Researcher: The target is mitochondrial peroxiredoxin-5: MNRFDLPDNLPVPVDDGQCAHLHVGMEFPVDVLTSLPTTNHHTVNISSYPRTVIYFYPRTGKPNQKLPDGWDAIPGARGCTPESCAFRDHYKELQELGANVYGCSTQTTEYQQEVVDRLHLPFDLLSDAELKLMNHLKLPYFTLAELDNVPLIKRLTIIVKDNKIEHVFYPIFPSDKHAAEVLNWLKQNPIE

The starting antibody Fv, numbered sequentially along its heavy (H:) and light (L:) chains, is: VH: QVQLVQSGAEVKKPGASVKVSCKASGYTFTDSSLNWMRQAPGQGLEWMGWILIFFKQITYADKFQGRVTFTLDTSISTAYMELSRLRSDDTAVYYCAREKPGENSPGYLDIWGQGTLVTVSS VL: DVVMTQSPLSLPVTLGQPASISCRSSQSALASNGYTLLHWYLQKPGQSPQLLIYEASNRFSGVPDRFSGSGSGTDFTLKISRVEAEDVGVYYCMQNTPNASTFGQGTKLEIK

This is the structural model for those sequences.
């Protein structure tokens, strides 16, 4: 095991049923998505590719800042940076299969811009700091008193096609293998 | 005050073992990783390994694999390094050092113990 | 295995003059998470090492602004703009890799 791998014994999230209401074929609130602030002042364009992969994550850490107390004990909380790196590393392959990628969390755009710049992410992160998308979709979340009880979206991914939910990944574990999981799903479900 | 306090100097014979302690105070012990280094007299620093404390996950430097053991007593915020089958060239000052915790840790050692001299002589 | 090479190994300097220490790694210090895993330490006579610069260029808390670090990839430099008597000691660069931490040989800075 190396210093930058996820620990071998991270707590594994269980499917608590909190995404069961997100049905395949359900309308996706595209107008809410496109209203979210983005890194690099871009505009979300869900029409540029046949599919849009939106991965939701709790919260990235900042350099030299302590993680919240008890973070490593919360199932699914750790791994936001490795997940983003994996989507970066597979981004070209995902695009070749007809998919664009966005990440989304309740952090501000200013907070997210550091991650985009440091990791050289080729895609934008979307800020749901005003909780518009989370509340509209009733996405699962947790809170920590240390973070002023700001909702932190549990790790899940939605694939959108034709303005409808095509697939939902929940729960996600391990986070650093998830982009490959999405890539494999796209290969098994080609656009006709 | 954040500090690491190590056990006192030791004199050992070749073939024996030594166990050096490193007690943390002023921060949450399990929120960090700990590195062990040594420095032979007049020589540079040599890394011996690290432990990720919360998960009890350890890596030993290849040179020490099979001779060094890291252990913990989290109830007293203390780490231990045991080196077995001592040789005269194991004479050194042994250090523990805290590495900043978390997935975004850059791996720098911000707090060092005071060092423990281990002398191996016949 | 990473090899860290410091230059010079001995650095006599006149008080008030600049000093420069080079560190070269056999392997890039840039990690996949965007961090540059190259750090500088000073060991003053009779003391434990202390952190000076982390991630190539960031001064640690309490380190005077006469210390600066630069570089990327495999080549890094520590500079002291005006050497003071308290700067005497051995300077080490250190690189983290996934499985190890490797120190340079050390550069002994002395006042001549």
């Amino acid at each position: 095991m190396n210093r930058f791998d996820l620990p071998d014994n991270l707590p594994v999230p269980v499917d608590d049923g909190q995404c069961a209401h997100l049905h395949v074929g359900m309308e996706f609130p595209v107008d809410v998505l496109t209203s979210l602030p983005t890194t690099n002042h871009h505009t979300v364009n869900i029409s540029s590719y046949p599919r849009t992969v939106i991965y939701f994550y709790p919260r990235t850490g900042k350099p030299n800042q302590k993680l919240p107390d008890g973070w490593d004990a919360i199932p699914g909380a750790r791994g936001c940076t490795p997940e983003s790196c994996a989507f970066r590393d597979h981004y070209k392959e995902l695009q070749e299969l007809g998919a664009n990628v966005y990440g989304c969390s309740t952090q501000t755009t200013e907070y997210q811009q550091e991650v985009v710049d440091r990791l050289h992410l080729p895609f934008d992160l979307l800020s749901d700091a005003e909780l518009k998308l989370m509340n509209h979709l009733k996405l699962p979340y947790f809170t920590l008193a240390e973070l002023d009880n700001v909702p932190l979206i549990k790790r899940l991914t939605i694939i959108v096609k034709d303005n409808k939910i095509e697939h939902v990944f929940y729960p996600i574990f391990p986070s650093d293998k998830h982009a490959a999981e999405v890539l494999n799903w796209l290969k098994q479900n080609p656009i006709e | 005050q954040v500090q690491l306090v190590q056990s006192g100097a030791e004199v050992k014979k070749p073939g024996a073992s030594v166990k050096v302690s490193c007690k943390a105070s002023g921060y949450t012990f399990t929120d960090s990783s700990l590195n062990w280094m040594r420095q032979a007299p007049g020589q540079g620093l040599e890394w011996m390994g690290w432990i990720l404390i919360f998960f009890k996950q350890i890596t030993y430097a290849d040179k020490f694999q099979g001779r060094v053991t890291f252990t913990l007593d989290t109830s007293i915020s203390t780490a231990y390094m045991e080196l077995s089958r001592l040789r005269s060239d194991d004479t050194a000052v042994y250090y523990c050092a805290r590495e900043k915790p978390g997935e975004n840790s850059p791996g720098y050692l911000d707090i060092w113990g005071q060092g423990t001299l281990v002398t191996v002589s016949s | 295995d990473v090899v860290m090479t410091q230059s010079p190994l001995s650095l006599p300097v006149t008080l008030g003059q600049p000093a420069s220490i080079s560190c070269r790694s056999s392997q890039s210090a840039l990690a996949s998470n965007g961090y540059t895993l190259l750090h500088w330490y000073l060991q003053k006579p009779g003391q434990s090492p202390q952190l000076l610069i982390y991630e190539a260029s960031n001064r640690f808390s309490g380190v005077p602004d006469r210390f600066s670090g630069s570089g990327s990839g495999t080549d890094f430099t520590l500079k002291i703009s005006r050497v003071e008597a308290e700067d005497v000691g051995v300077y080490y660069c250190m690189q983290n890799t996934p499985n190890a931490s490797t120190f340079g040989q050390g550069t002994k800075l002395e006042i001549k």

Modeller: Every structure and binding effect here is a computer prediction, not a measurement.

Researcher: What does S to P at position H:105 do to complex formation?

Modeller: It is predicted to favour it, making this design the incumbent. Serine in this CDR-H3 position only grazes target F4, whereas proline packs against the ring. That nonpolar contact may outweigh lost contacts with target R3 and G79.

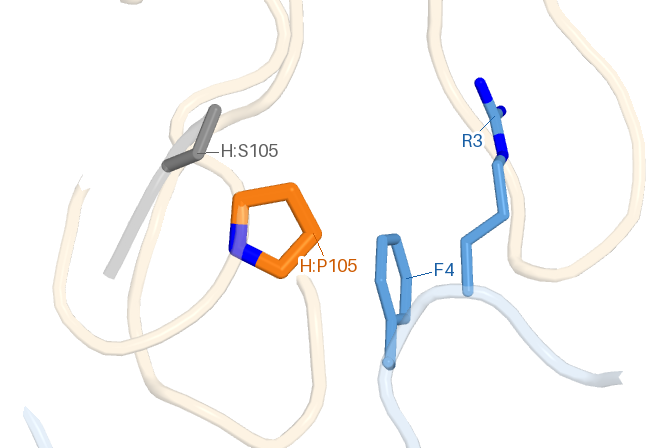
S to P at H:105 beside target R3 and F4, with the old side chain gray, the new one orange and target residues blue. Dashes in these pictures mark polar contacts in a single prediction; some don't hold up in repeat predictions, and the text doesn't count them.

Researcher: Is the target held more firmly with D to S at H:31, F to K at H:54 and A to S at L:31?

Modeller: No, far less firmly, by prediction. No reliable pose emerges. Losing the H:F54 ring, which rests on target D72 and A73, is a plausible cause, but the swaps cannot be separated.

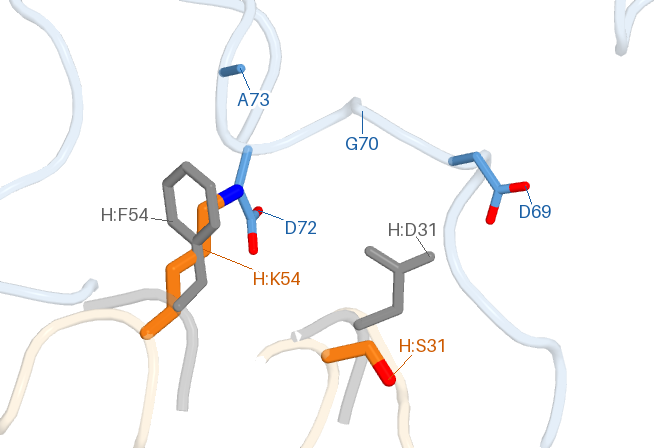
F to K at H:54 and D to S at H:31, with target D69, G70, D72 and A73.

Researcher: Would S to Y at H:32, G to I at H:102 and E to D at H:103 make binding weaker or stronger?

Modeller: Stronger, the prediction says, and all three carry forward. H:Y32 in CDR-H1 packs against target K66, where serine had no lasting contact. H:I102 brushes more of the target loop around P63, and the shorter H:D103 still hydrogen-bonds to target G61 and T81 while adding packing on T81. The credit belongs to the set.

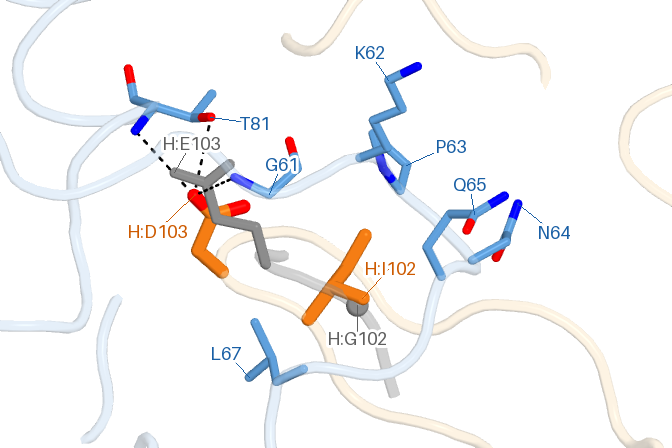
E to D at H:103 and G to I at H:102, near target G61, P63 and T81.

Researcher: Would G to A at H:107 with Y to N at H:108 tighten or loosen the grip?

Modeller: Neither, as modelled, so the incumbent stays. Alanine, like glycine, makes no stable target contact. H:N108 hydrogen-bonds to target N64, which tyrosine only skims here, but that brings no evident benefit.

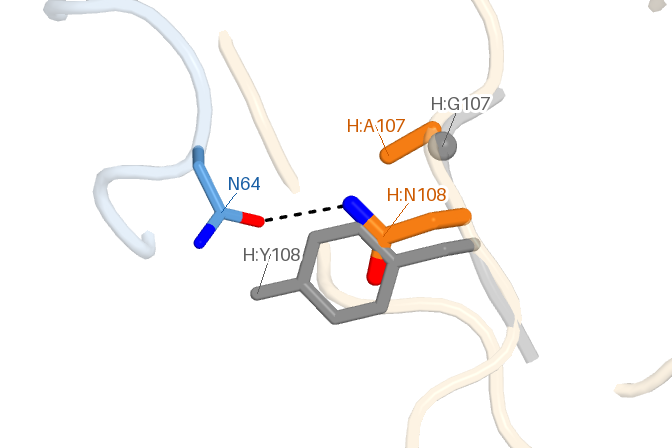
Y to N at H:108 and G to A at H:107, with target N64.

Researcher: Predict how T to Y at L:97 affects complex formation.

Modeller: It is predicted to be disfavoured. Tyrosine in CDR-L3 gains packing against target F4, but L:97 and L:P98 each lose a backbone hydrogen bond to target R3. The larger side chain may shift the loop out of register.

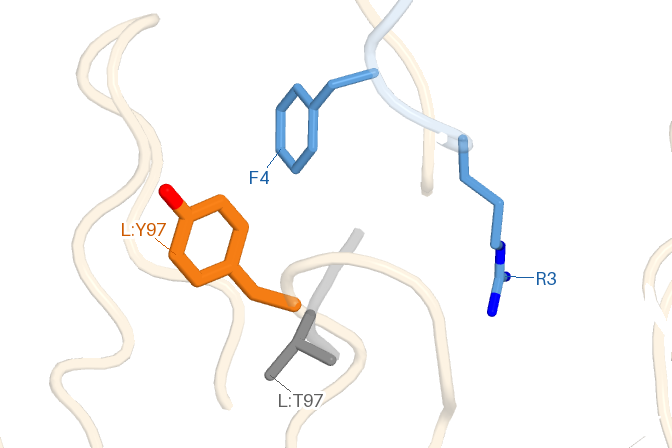
T to Y at L:97, beside target R3 and F4.

Researcher: Does Y to K at L:35 hold the target more firmly than the incumbent does?

Modeller: No, the computed hold is far weaker. The CDR-L1 tyrosine lies against target P63 and R118, while lysine finds no steady partner. It lacks the flat ring, and its positive charge probably suits the nearby arginine poorly.

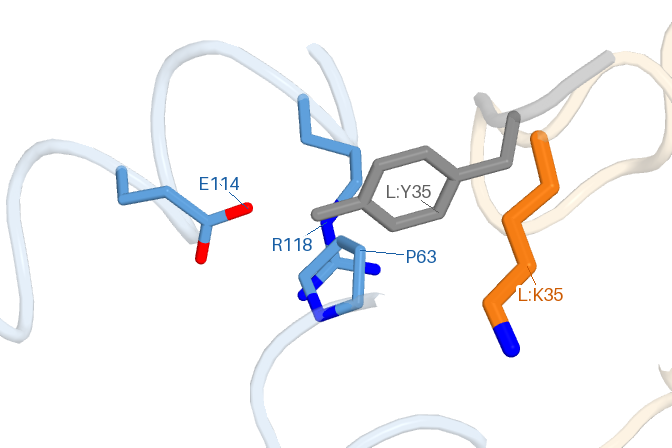
Y to K at L:35, with target P63, E114 and R118.

Researcher: Is binding weaker or stronger with Y to G at H:32, L to D at H:52 and N to F at H:104?

Modeller: Weaker, by prediction. H:F104 gains packing on target P82, but H:32 lets go of target K66 and H:52 of target P7. The losses may outweigh the gain, though no single swap can be blamed.

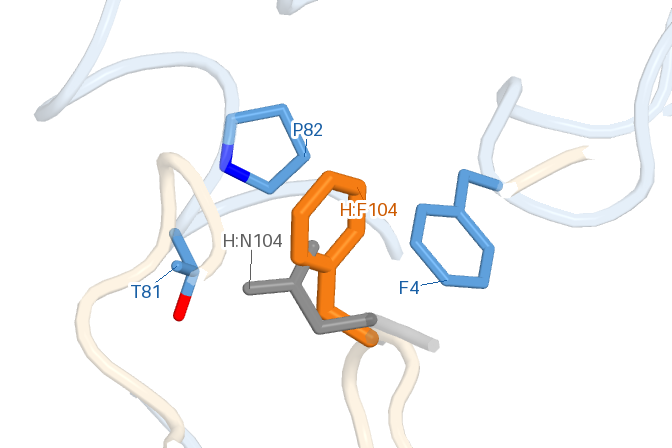
N to F at H:104, near target F4, T81 and P82.

Researcher: Would T to N at L:97 tighten or loosen the grip?

Modeller: It is expected to loosen it. Asparagine merely brushes target F4, and L:97 and L:P98 again lose backbone bonding to target R3, although H:E99 gains a salt bridge to it. Since tyrosine causes the same loss, threonine probably supports the loop shape that presents this backbone.

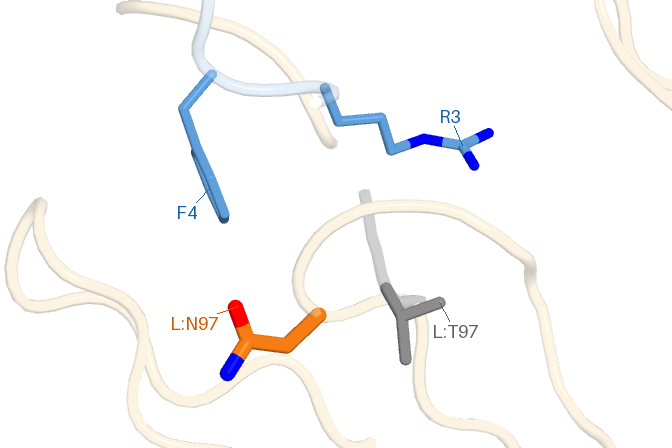
T to N at L:97, beside target R3 and F4.

Researcher: How does F to Y at H:55 affect complex formation?

Modeller: The prediction disfavours it. This CDR-H2 ring keeps its packing on target P7, N9, L10 and D72, and tyrosine adds hydrogen bonding to D72. The local contacts do not explain the decline, though elsewhere L:P98 loses a backbone bond to target R3.

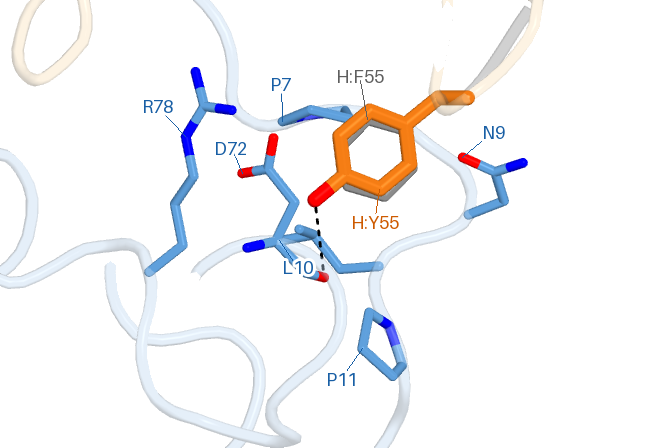
F to Y at H:55, among target P7, N9, L10 and D72.

Researcher: Do Y to G at H:32 and P to M at H:105 leave the target bound more firmly?

Modeller: Yes, more firmly as modelled, and this becomes the incumbent. H:32 and H:K100 give up packing on target K66, so that contact seems dispensable. Methionine packs on target F4 as proline did, and its longer, flexible side chain may fit the ring better, but this design alone cannot separate the swaps.

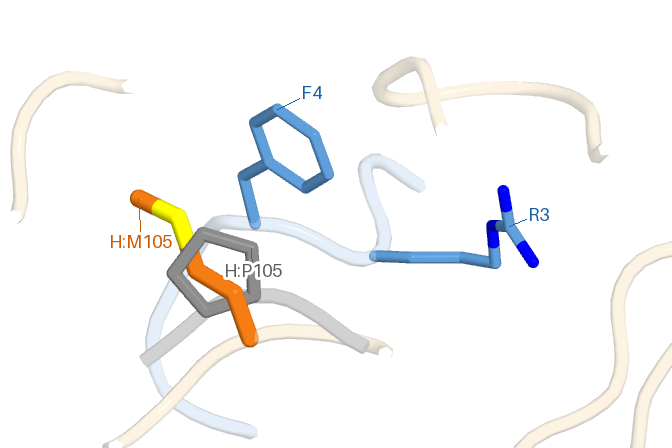
P to M at H:105, beside target R3 and F4.

Researcher: Would L to K at H:52 make binding weaker or stronger?

Modeller: Weaker is the prediction. Leucine in CDR-H2 lightly touches target P7 and R78. Lysine puts a positive charge close to that arginine, so repulsion is the likely cost.

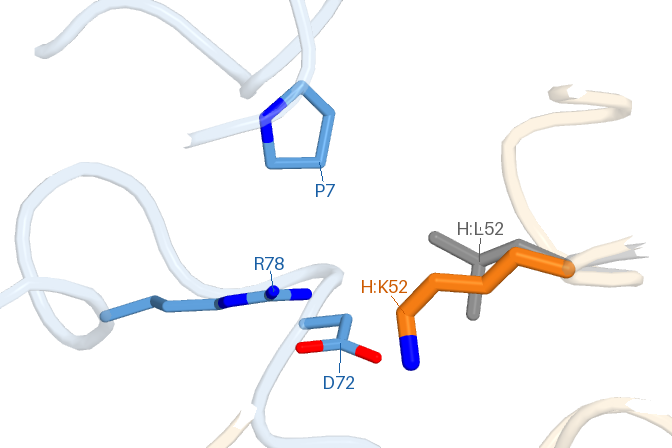
L to K at H:52, with target P7, D72 and R78.

Researcher: Would N to D at H:104, N to H at L:96 and P to N at L:98 tighten or loosen the grip?

Modeller: Loosen it greatly, as computed. H:D104 gains a salt bridge to target R78 and hydrogen bonds to the target backbone from G79 to T81, while L:96 stays marginal. But replacing L:P98 removes its packing on target N2 and F4 and its backbone bond to R3, and H:W47 and H:T59 stop packing on R3 too. The new polar contacts apparently cannot compensate.

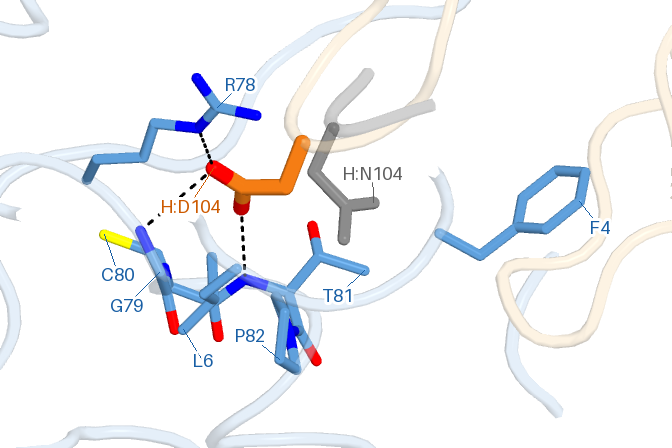
N to D at H:104, near target L6, R78, G79, C80, T81 and P82.

Researcher: Predict the effect on complex formation of L to V at H:52, Y to T at L:35 and P to S at L:98.

Modeller: It is predicted to be strongly disfavoured, with no trustworthy pose. In the incumbent, L:Y35 packs on target P63 and R118 and hydrogen-bonds to E114 and R118, while L:P98 holds target N2 to F4. Small polar replacements plausibly undermine both patches.

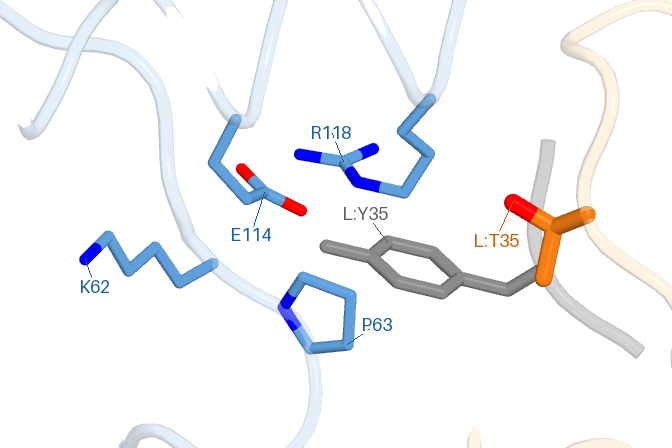
Y to T at L:35, with target K62, P63, E114 and R118.

Researcher: Is the target bound more firmly with W to R at H:50, M to F at H:105 and P to D at L:98?

Modeller: No, predicted binding is far less firm, and the antibody cannot be placed confidently. H:W50 normally rests against target R3, where another arginine could be repelled, and the other swaps replace partners of target F4. Which matters most is unresolved.

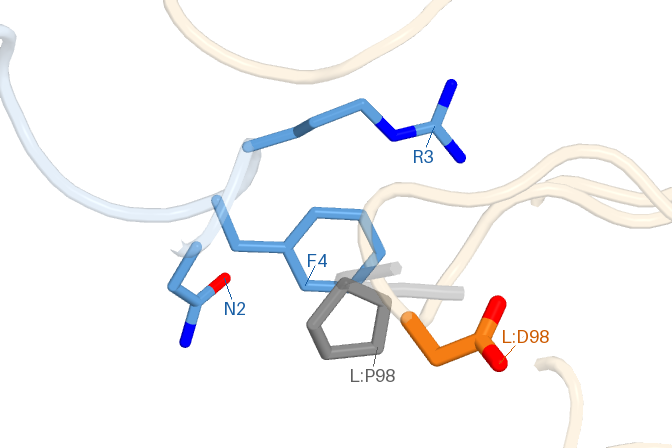
P to D at L:98, laid onto the earlier design's pose beside target N2, R3 and F4.

Researcher: Would M to P at H:105 alone make binding weaker or stronger?

Modeller: Weaker, as modelled. Both residues pack on target F4, but with proline H:Y108 loses its hydrogen bond to target N64 and L:Y35 its bond to target E114, despite gains at target K66 and G61. With H:G32 unchanged, this isolates methionine as the preferred residue.

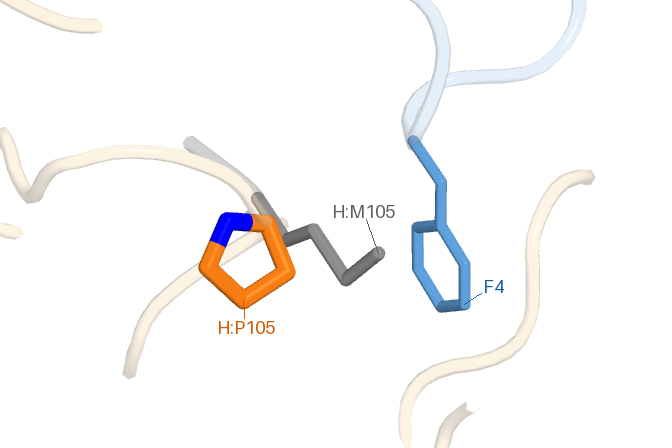
M to P at H:105, beside target F4.

Researcher: Which design is best overall?

Modeller: The one that differs from the start by S to G at H:32, G to I at H:102, E to D at H:103 and S to M at H:105. It is predicted to bind far better than the start, with moderate confidence in the interface. Its sequence is: VH: QVQLVQSGAEVKKPGASVKVSCKASGYTFTDGSLNWMRQAPGQGLEWMGWILIFFKQITYADKFQGRVTFTLDTSISTAYMELSRLRSDDTAVYYCAREKPIDNMPGYLDIWGQGTLVTVSS VL: DVVMTQSPLSLPVTLGQPASISCRSSQSALASNGYTLLHWYLQKPGQSPQLLIYEASNRFSGVPDRFSGSGSGTDFTLKISRVEAEDVGVYYCMQNTPNASTFGQGTKLEIK

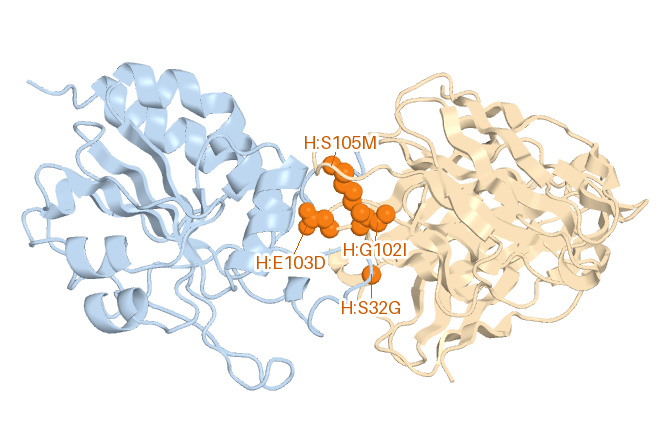
The final complex, with the target pale blue, the binder pale orange and side chains that differ from the start as orange spheres.

Researcher: What does this target want from a binder?

Modeller: The predictions favour a close wrap around target R3 and F4: tryptophans at H:47 and H:50 against the arginine, methionine at H:105 against the ring, and L:T97 and L:P98 presenting their backbone to R3. They also favour tyrosine at L:35 against target P63 and R118, and phenylalanine at H:55 and probably H:54 near target D72. Nonpolar H:I102 by target P63 and short, acidic H:D103 by target T81 are supported only as part of a set. They argue against a positive charge at H:52 near target R78, and against trading the backbone bonds to R3 for extra polar contacts.